# Tuning a minibinder against a bacterial DUF1579 protein

Target, a DUF1579 domain-containing protein: MKSLCLAMLMSAVVAAPQPSAARSDSPPPQTPAAPHHGQRDFDWEIGTWDTRLKRLREPLSGKTEWLEYAGTSVVKQVMDGRANLVELDVRGSAGRITGVSLRLYQPASGQWTLHFANLANGLMTEPMHGSFKDGQGSFYGQDTVHGRVVPVRFLMVPAGAGQWRFEQAYSADGGQHWETNWIAIDTRRKQ

Starting binder: SEEELIELQLRFLRRQWRRDFRRMARRGAFDEEEFQRHWRRFAKQQDFLQNLLEAVRRRRRRRKR

Structure prediction before any mutation:
């Protein structure tokens, strides 16, 4: 029936404006010879992962029921690391979640955008923006919950033993307090 | 109608916010303090209009009964 469960976790916000495709042909600013780009920030994620995931049934409701899923995440490098693509496919008693995430590197800022498309409806979310610091990724975006636009935070954190933890959170008070509503633990699958 | 006017105001507010958010993201290093300041301002305005819209809708439902 409806993909309300997927919409509650990764709402498909229709991005009304079409961004300009204009490109500057100006040479990039000259940089010192030593610094490395953040283009390699996602190298750790490339490969196949066993995913255990849970999501809050009703974010920002005061209720604490979690729904659990298990399956796979497959991450592929695209365009020499300037992008990467994640395929998510997990199942649980509440149904199946299938989606893709496209990550795009922005050389001018050293940051990344994260895009998610829920395959149940085929719509791409508005991007989240952020970067890695000290081996951890922090990304910010927005979503709509019960007719209100709220901030979204997405964290990517090493969890030891070949594992990574992914957390999504909403805030009902403009970023002062965060309620986690999505937790994924990815364990690298040995080939 | 009063309801329609408030809905339009919310759409304008949210459109402005999306433009501000994109501008913050494009300028390079995402500044969490600036982000939180803008969110607090936006959240206050959004809460006011959303609560007003809900109050108008409650009044309309009572009159229809």
């Amino acid at each position: 029936m409806k993909s309300l469960c997927l919409a509650m976790l990764m709402s498909a916000v229709v991005a009304a404006p079409q961004p300009s495709a204009a490109r500057s042909d100006s040479p990039p600013p000259q940089t010192p010879a030593a610094p490395h780009h953040g283009q390699r920030d996602f190298d750790w994620e490339i490969g196949t992962w066993d995913t255990r995931l849970k999501r809050l049934r009703e974010p920002l409701s005061g209720k604490t029921e979690w729904l659990e899923y298990a399956g796979t995440s497959v991450v592929k490098q695209v365009m020499d690391g300037r992008a990467n693509l994640v395929e998510l496919d997990v199942r649980g008693s509440a149904g199946r979640i299938t989606g893709v995430s496209l990550r795009l590197y922005q050389p001018a800022s050293g940051q990344w955008t994260l895009h998610f498309a829920n395959l149940a409806n085929g719509l791409m979310t508005e991007p989240m923006h952020g970067s890695f610091k000290d081996g951890q990724g922090s990304f910010y975006g927005q979503d709509t919950v019960h007719g209100r636009v709220v901030p979204v935070r997405f964290l990517m954190v090493p969890a030891g033993a070949g594992q990574w933890r992914f957390e999504q959170a909403y805030s009902a008070d403009g970023g002062q307090h965060w309620e986690t509503n999505w937790i994924a633990i990815d364990t690298r699958r040995k080939q | 109608s009063e309801e329609e006017l408030i809905e339009l105001q919310l759409r304008f507010l949210r459109r402005q916010w999306r433009r501000d958010f994109r501008r913050m993201a494009r300028r390079g290093a995402f500044d969490e303090e600036e982000f939180q300041r803008h969110w607090r301002r936006f959240a206050k305005q959004q809460d006011f209009l959303q609560n007003l819209l809900e109050a108008v809708r409650r009044r309309r439902r009572r009159r229809k009964r």

The site is a stretch of target strands carrying His129, Tyr140, Gly141, Gln142, Arg148, Val149 and Pro151, bordered by loops containing Glu126 and Gly174. The binder covers it with two helices joined by a loop. Below, residues numbered above 100 belong to the target, and the rest to the binder unless stated otherwise. All structures and binding outcomes here come from computation rather than experiment.

## Phe30Tyr, Gln46Arg and Asn51Met

This variant scores below the starting design, our first running best. Originally, loop residue Phe30 rests on Tyr140, while in helix 2 Gln46 hydrogen-bonds to the Val149 backbone and Asn51 to Arg148. Arg46 could repel Arg148, and methionine cannot replace asparagine's hydrogen bond, but the modelled pose is too uncertain to assign blame.

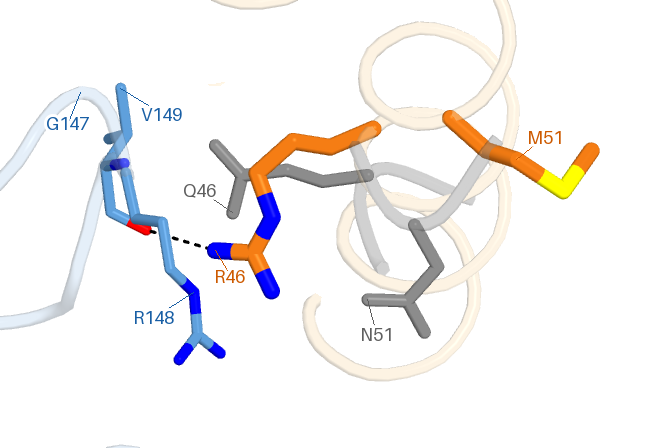
Gln46Arg and Asn51Met near Gly147, Arg148 and Val149, with old side chains gray, new ones orange and target residues blue. Each close-up shows one of several predicted models, with close polar atoms joined by dashes; the text follows the consensus of the predictions, so the two can differ.

## Ala29Lys

Predicted affinity is essentially unchanged. In the loop, Ala29 grazes Ser109 and Gln111, and lysine only brushes Lys133. Gln36 gains a hydrogen bond to the Gly175 backbone, without evident benefit.

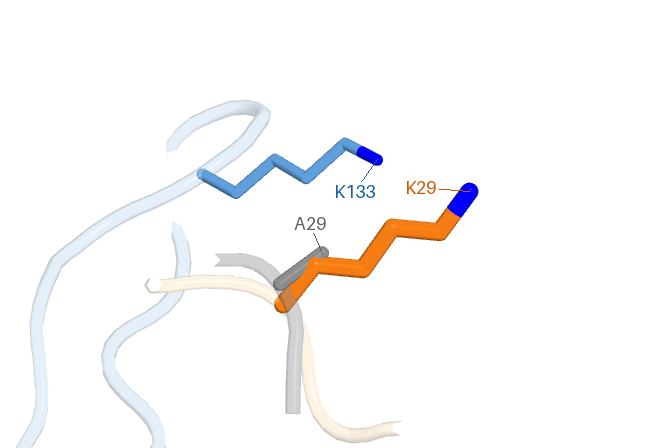
Ala29Lys beside Lys133, with the old binder overlaid on the new pose.

## Arg40Asp

The charge reversal scores level with the running best. Both side chains at this helix 2 position merely skim the target loop around Gly174 and Gln176, which probably explains the tolerance. Neighboring Trp39 loses contact with Gln142.

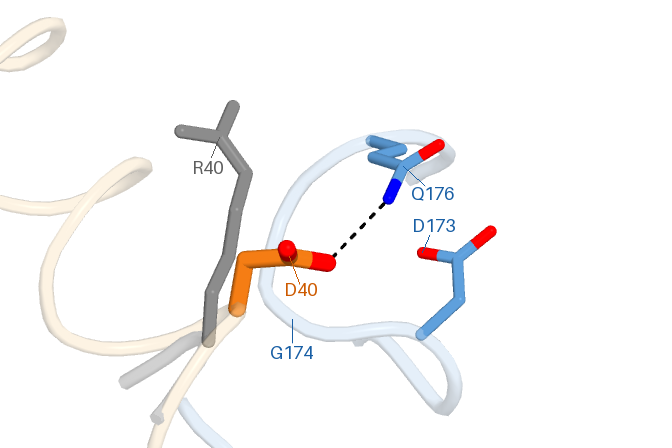
Arg40Asp near Asp173, Gly174 and Gln176.

## Glu32Pro and Phe42Tyr

Together these helix 2 substitutions are computed to be neutral. Proline gives up Glu32's hydrogen bond and packing with Tyr140, and Tyr42 lacks Phe42's steady contact with Val149. Asn51 and Glu54 also release Arg148. The contacts don't explain why these losses cost so little.

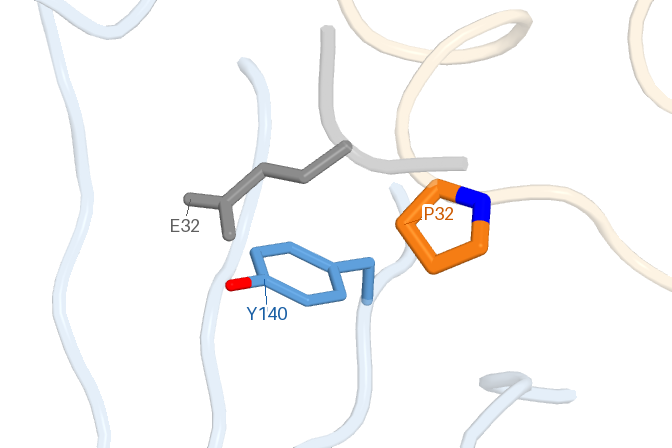
Glu32Pro next to Tyr140.

## Phe30His

Predicted affinity rises sharply, and this variant becomes the running best. Histidine lies against Tyr140, as phenylalanine did. Meanwhile, Glu32 loses its hydrogen bond to Tyr140, Phe35 leaves that ring, and Trp39 leaves Val149. A smaller, more polar ring may suit this loop position, but the contacts alone don't account for the gain.

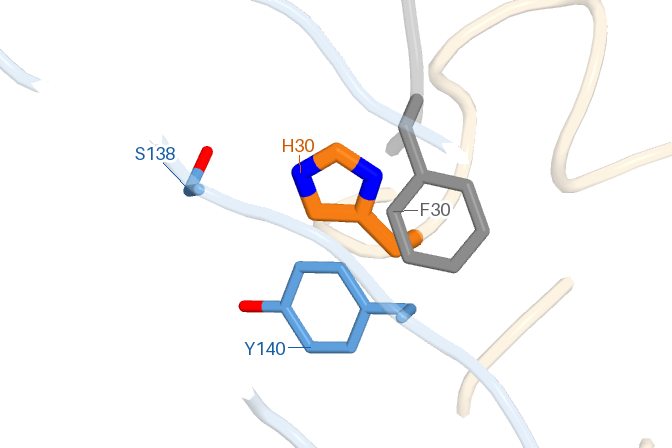
Phe30His near Ser138 and Tyr140, with the old binder superimposed on the new pose.

## Arg40Met

This substitution makes no appreciable difference to predicted affinity. Arg40 now leans on Gln176; methionine does too and also reaches Gly174. Positive charge again appears dispensable here.

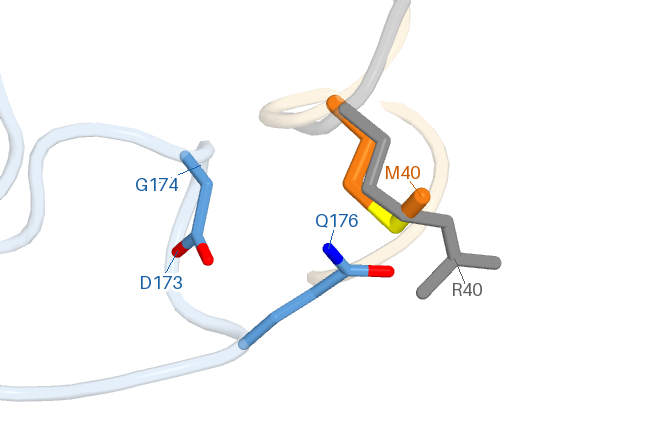
Arg40Met beside Asp173, Gly174 and Gln176.

## Arg26Met, Gln36Tyr and Gln50Tyr

The variant scores on a par with the running best. Position 26, in helix 1, remains peripheral. In helix 2, Tyr36 settles against Gly175 and Trp178, where glutamine hardly engaged the target. Tyr50 keeps glutamine's contact with Arg148, adds Gly147 and hydrogen-bonds to the His146 backbone. Trp39 regains Val149, while the Glu54–Arg148 salt bridge disappears. A broader interface need not score higher.

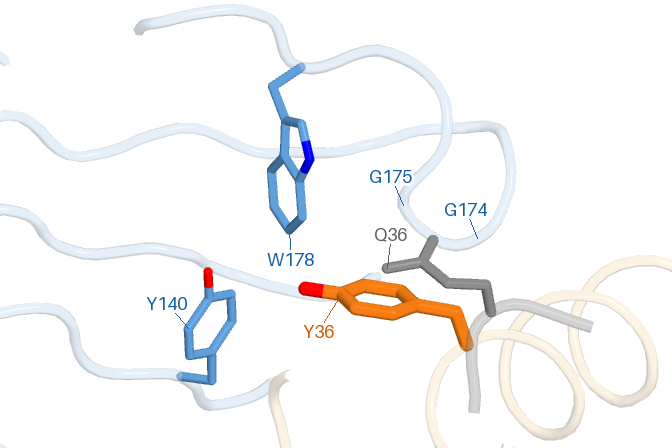
Gln36Tyr near Tyr140, Gly174, Gly175 and Trp178.

## Phe21His and Gln50Thr

Predicted affinity falls steeply. Phe21, in helix 1, covers His129, Gly141 and Gln142, whereas histidine only grazes Tyr140 and Gly141. Glycine leaves the strand surface open, plausibly favoring a broad hydrophobic ring. The shorter Thr50 also loses Gln50's contact with Arg148, so either substitution could contribute. The Trp17–Gln142 hydrogen bond and Glu54's salt bridge go too, and gains such as an Arg22–Glu126 salt bridge don't compensate.

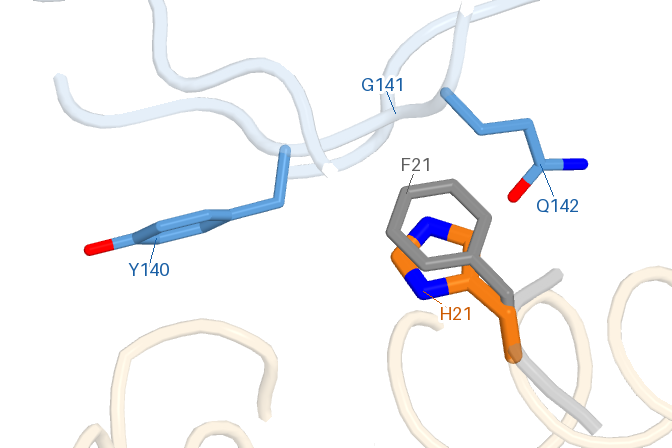
Phe21His near Tyr140, Gly141 and Gln142, with the old binder overlaid on the new pose.

## Phe21Val, His30Glu and Asp31Ser

This combination is computed to be strongly unfavorable. It removes the Phe21 ring from the strands and the His30 ring from Tyr140, and replaces loop residue Asp31, which only brushes Tyr140. Lost aromatic packing is a reasonable suspect, though no reliable pose emerges to confirm it.

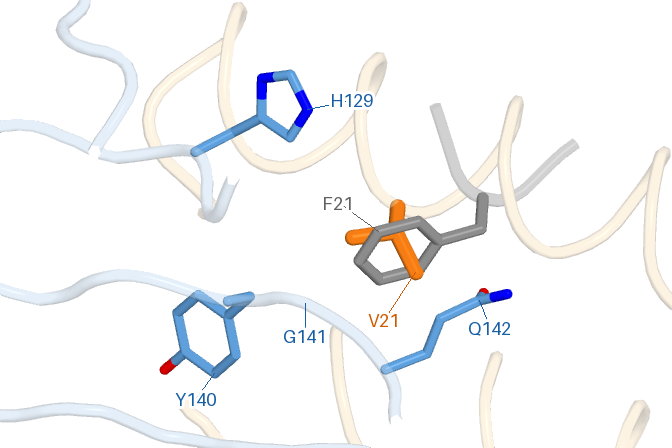
Phe21Val near His129, Tyr140, Gly141 and Gln142.

## Arg40Val, Phe42Arg and Ala43Val

These helix 2 substitutions score below the running best. Val40 keeps Gln176 and adds Gly174, and Val43 presses on Asp173, which alanine scarcely reached. Arg42 loses Phe42's contact with Val149, but so did Tyr42 in a neutral variant, so that loss is an incomplete explanation. The added charge or crowding at position 43 may matter. Elsewhere, Glu32 displaces His30 as a partner of Tyr140.

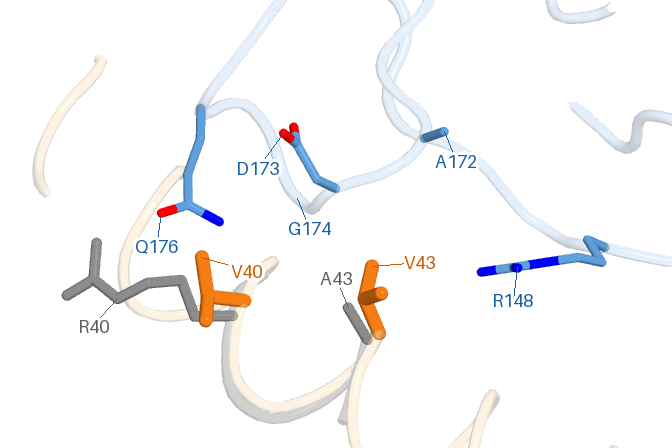
Arg40Val and Ala43Val near Arg148, Ala172, Asp173, Gly174 and Gln176, with the old binder superimposed on the new pose.

## Trp39Phe and Arg40Met

Predicted affinity drops a long way. Trp39, in helix 2, spans Val150, Pro151 and Gly174. Phenylalanine keeps Val150 and Pro151 but loses Gly174, Met40 slips off Gln176, and the binder shifts. Since Arg40Met alone was neutral, Trp39Phe is the likely cause: the larger indole seems necessary to bridge strand and loop.

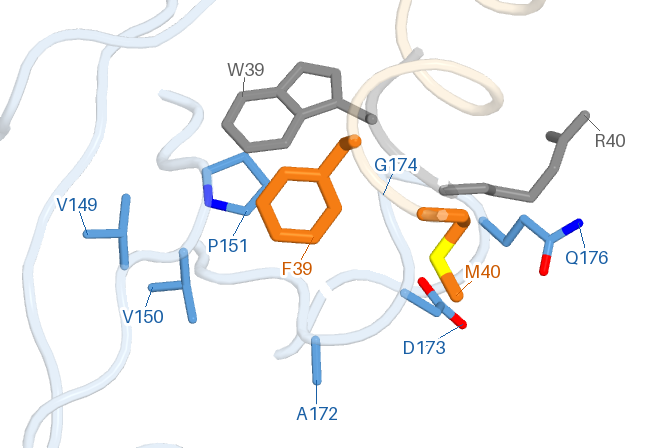
Trp39Phe and Arg40Met near Val149, Val150, Pro151 and the Ala172–Gln176 region.

## Trp17Tyr and Phe35Leu

The pair is computed to be strongly favorable and becomes the running best. In helix 1, Tyr17 trades tryptophan's hydrogen bond to Gln142 for packing against Gln142 and Val149. In helix 2, Leu35 meets Tyr140, which Phe35 no longer held. Trp39 moves from Val150 to Tyr140, His30 leaves Tyr140, and Arg18 gains packing with Glu126 and Val149. Smaller side chains may let the helices seat better, though their separate contributions are unknown.

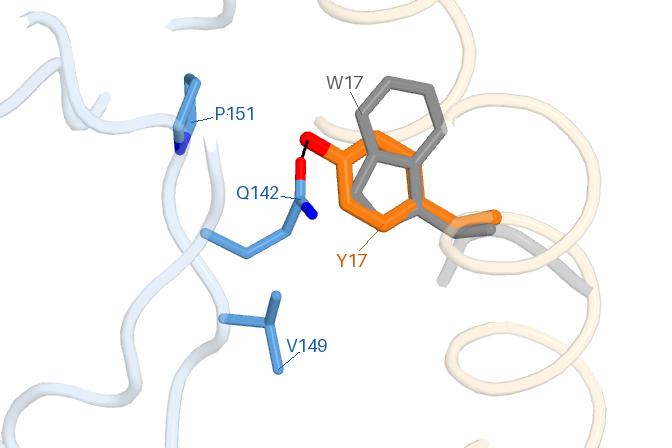
Trp17Tyr near Gln142, Val149 and Pro151, with the old binder overlaid on the new pose.

## Arg26Asn, Ala29Pro and Gln50Leu

Predicted affinity rises, making this the running best. Positions 26 and 29 still only graze Ser109 and Gln111, respectively. Leu50 lies against Arg148, where glutamine's contact had become faint. Leucine could suit arginine's aliphatic stem, and proline could stiffen the loop, but neither is tested alone. His30 returns to Tyr140, and Arg18 swaps Val149 for Gln142, which Phe21 releases.

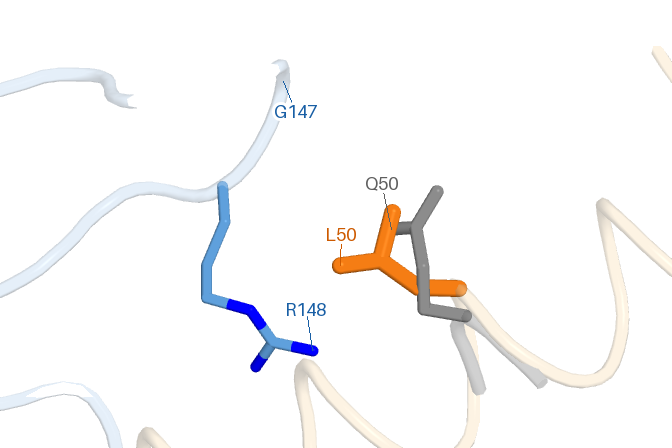
Gln50Leu beside Gly147 and Arg148.

## Phe21His, Gln46Tyr and Leu50Tyr

This variant scores far below the running best. It replaces Phe21 on His129, Tyr140 and Gly141, Gln46 with its hydrogen bond to the Val149 backbone, and Leu50 on Arg148. The new contacts cannot be placed reliably. Tyr50 was tolerated in an earlier combination, which points tentatively to positions 21 and 46.

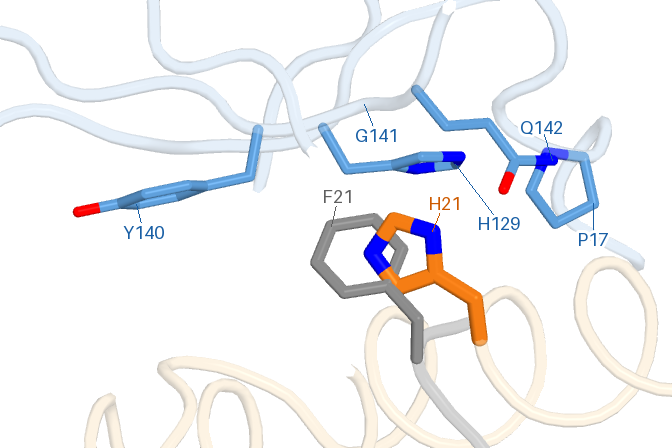
Phe21His near the target's Pro17, His129, Tyr140, Gly141 and Gln142.

## Arg18Ser

Predicted affinity holds steady, so the running best stays. Arg18, in helix 1, forms a salt bridge with Glu126 and leans on Gln142; serine instead hydrogen-bonds to Gln142. Phe21 also loses Gly141. The salt bridge may be worth little, or the new bond may offset its loss.

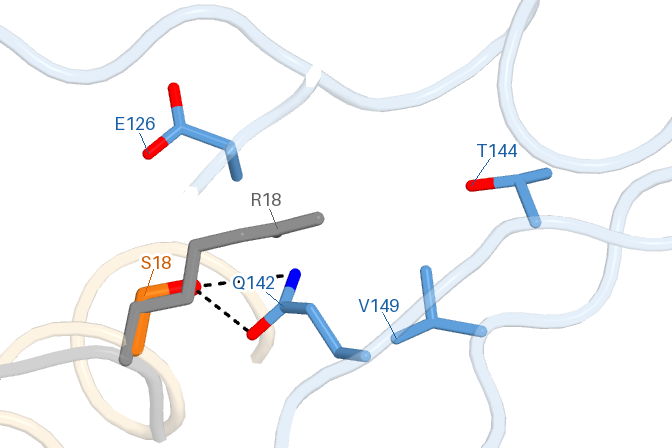
Arg18Ser near Glu126, Gln142, Thr144 and Val149.

## What this target wants from a binder

The best design overall carries Trp17Tyr, Arg26Asn, Ala29Pro, Phe30His, Phe35Leu and Gln50Leu: SEEELIELQLRFLRRQYRRDFRRMANRGPHDEEELQRHWRRFAKQQDFLLNLLEAVRRRRRRRKR

It scores far above the start, with a confidently modelled interface.

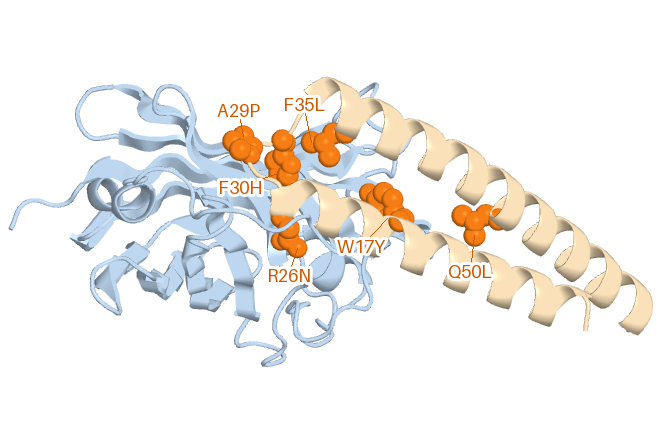
The final complex, with the target pale blue, the binder pale orange and side chains that differ from the start as orange spheres.

The predictions favor close packing around Tyr140. That means tryptophan at 39, also reaching Pro151, Gly174 and Trp178, and phenylalanine at 21, over His129 and Gly141. Position 30 favors histidine, which in the final model also hydrogen-bonds to the His129 backbone. Tyr17 against Gln142 and Val149, Leu35 against Tyr140 and Leu50 against Arg148 are supported as parts of combinations. Gln46's hydrogen bond to the Val149 backbone and Asp47's salt bridge with Arg148 persist, though neither is tested alone.

Positions 29 and 40 look permissive, and Arg18 can give way to serine. The predictions argue against shrinking Trp39 and, less directly, against replacing Phe21 or Gln46, or combining Arg42 with Val43. Extra contacts at the rim offer no computed gain by themselves.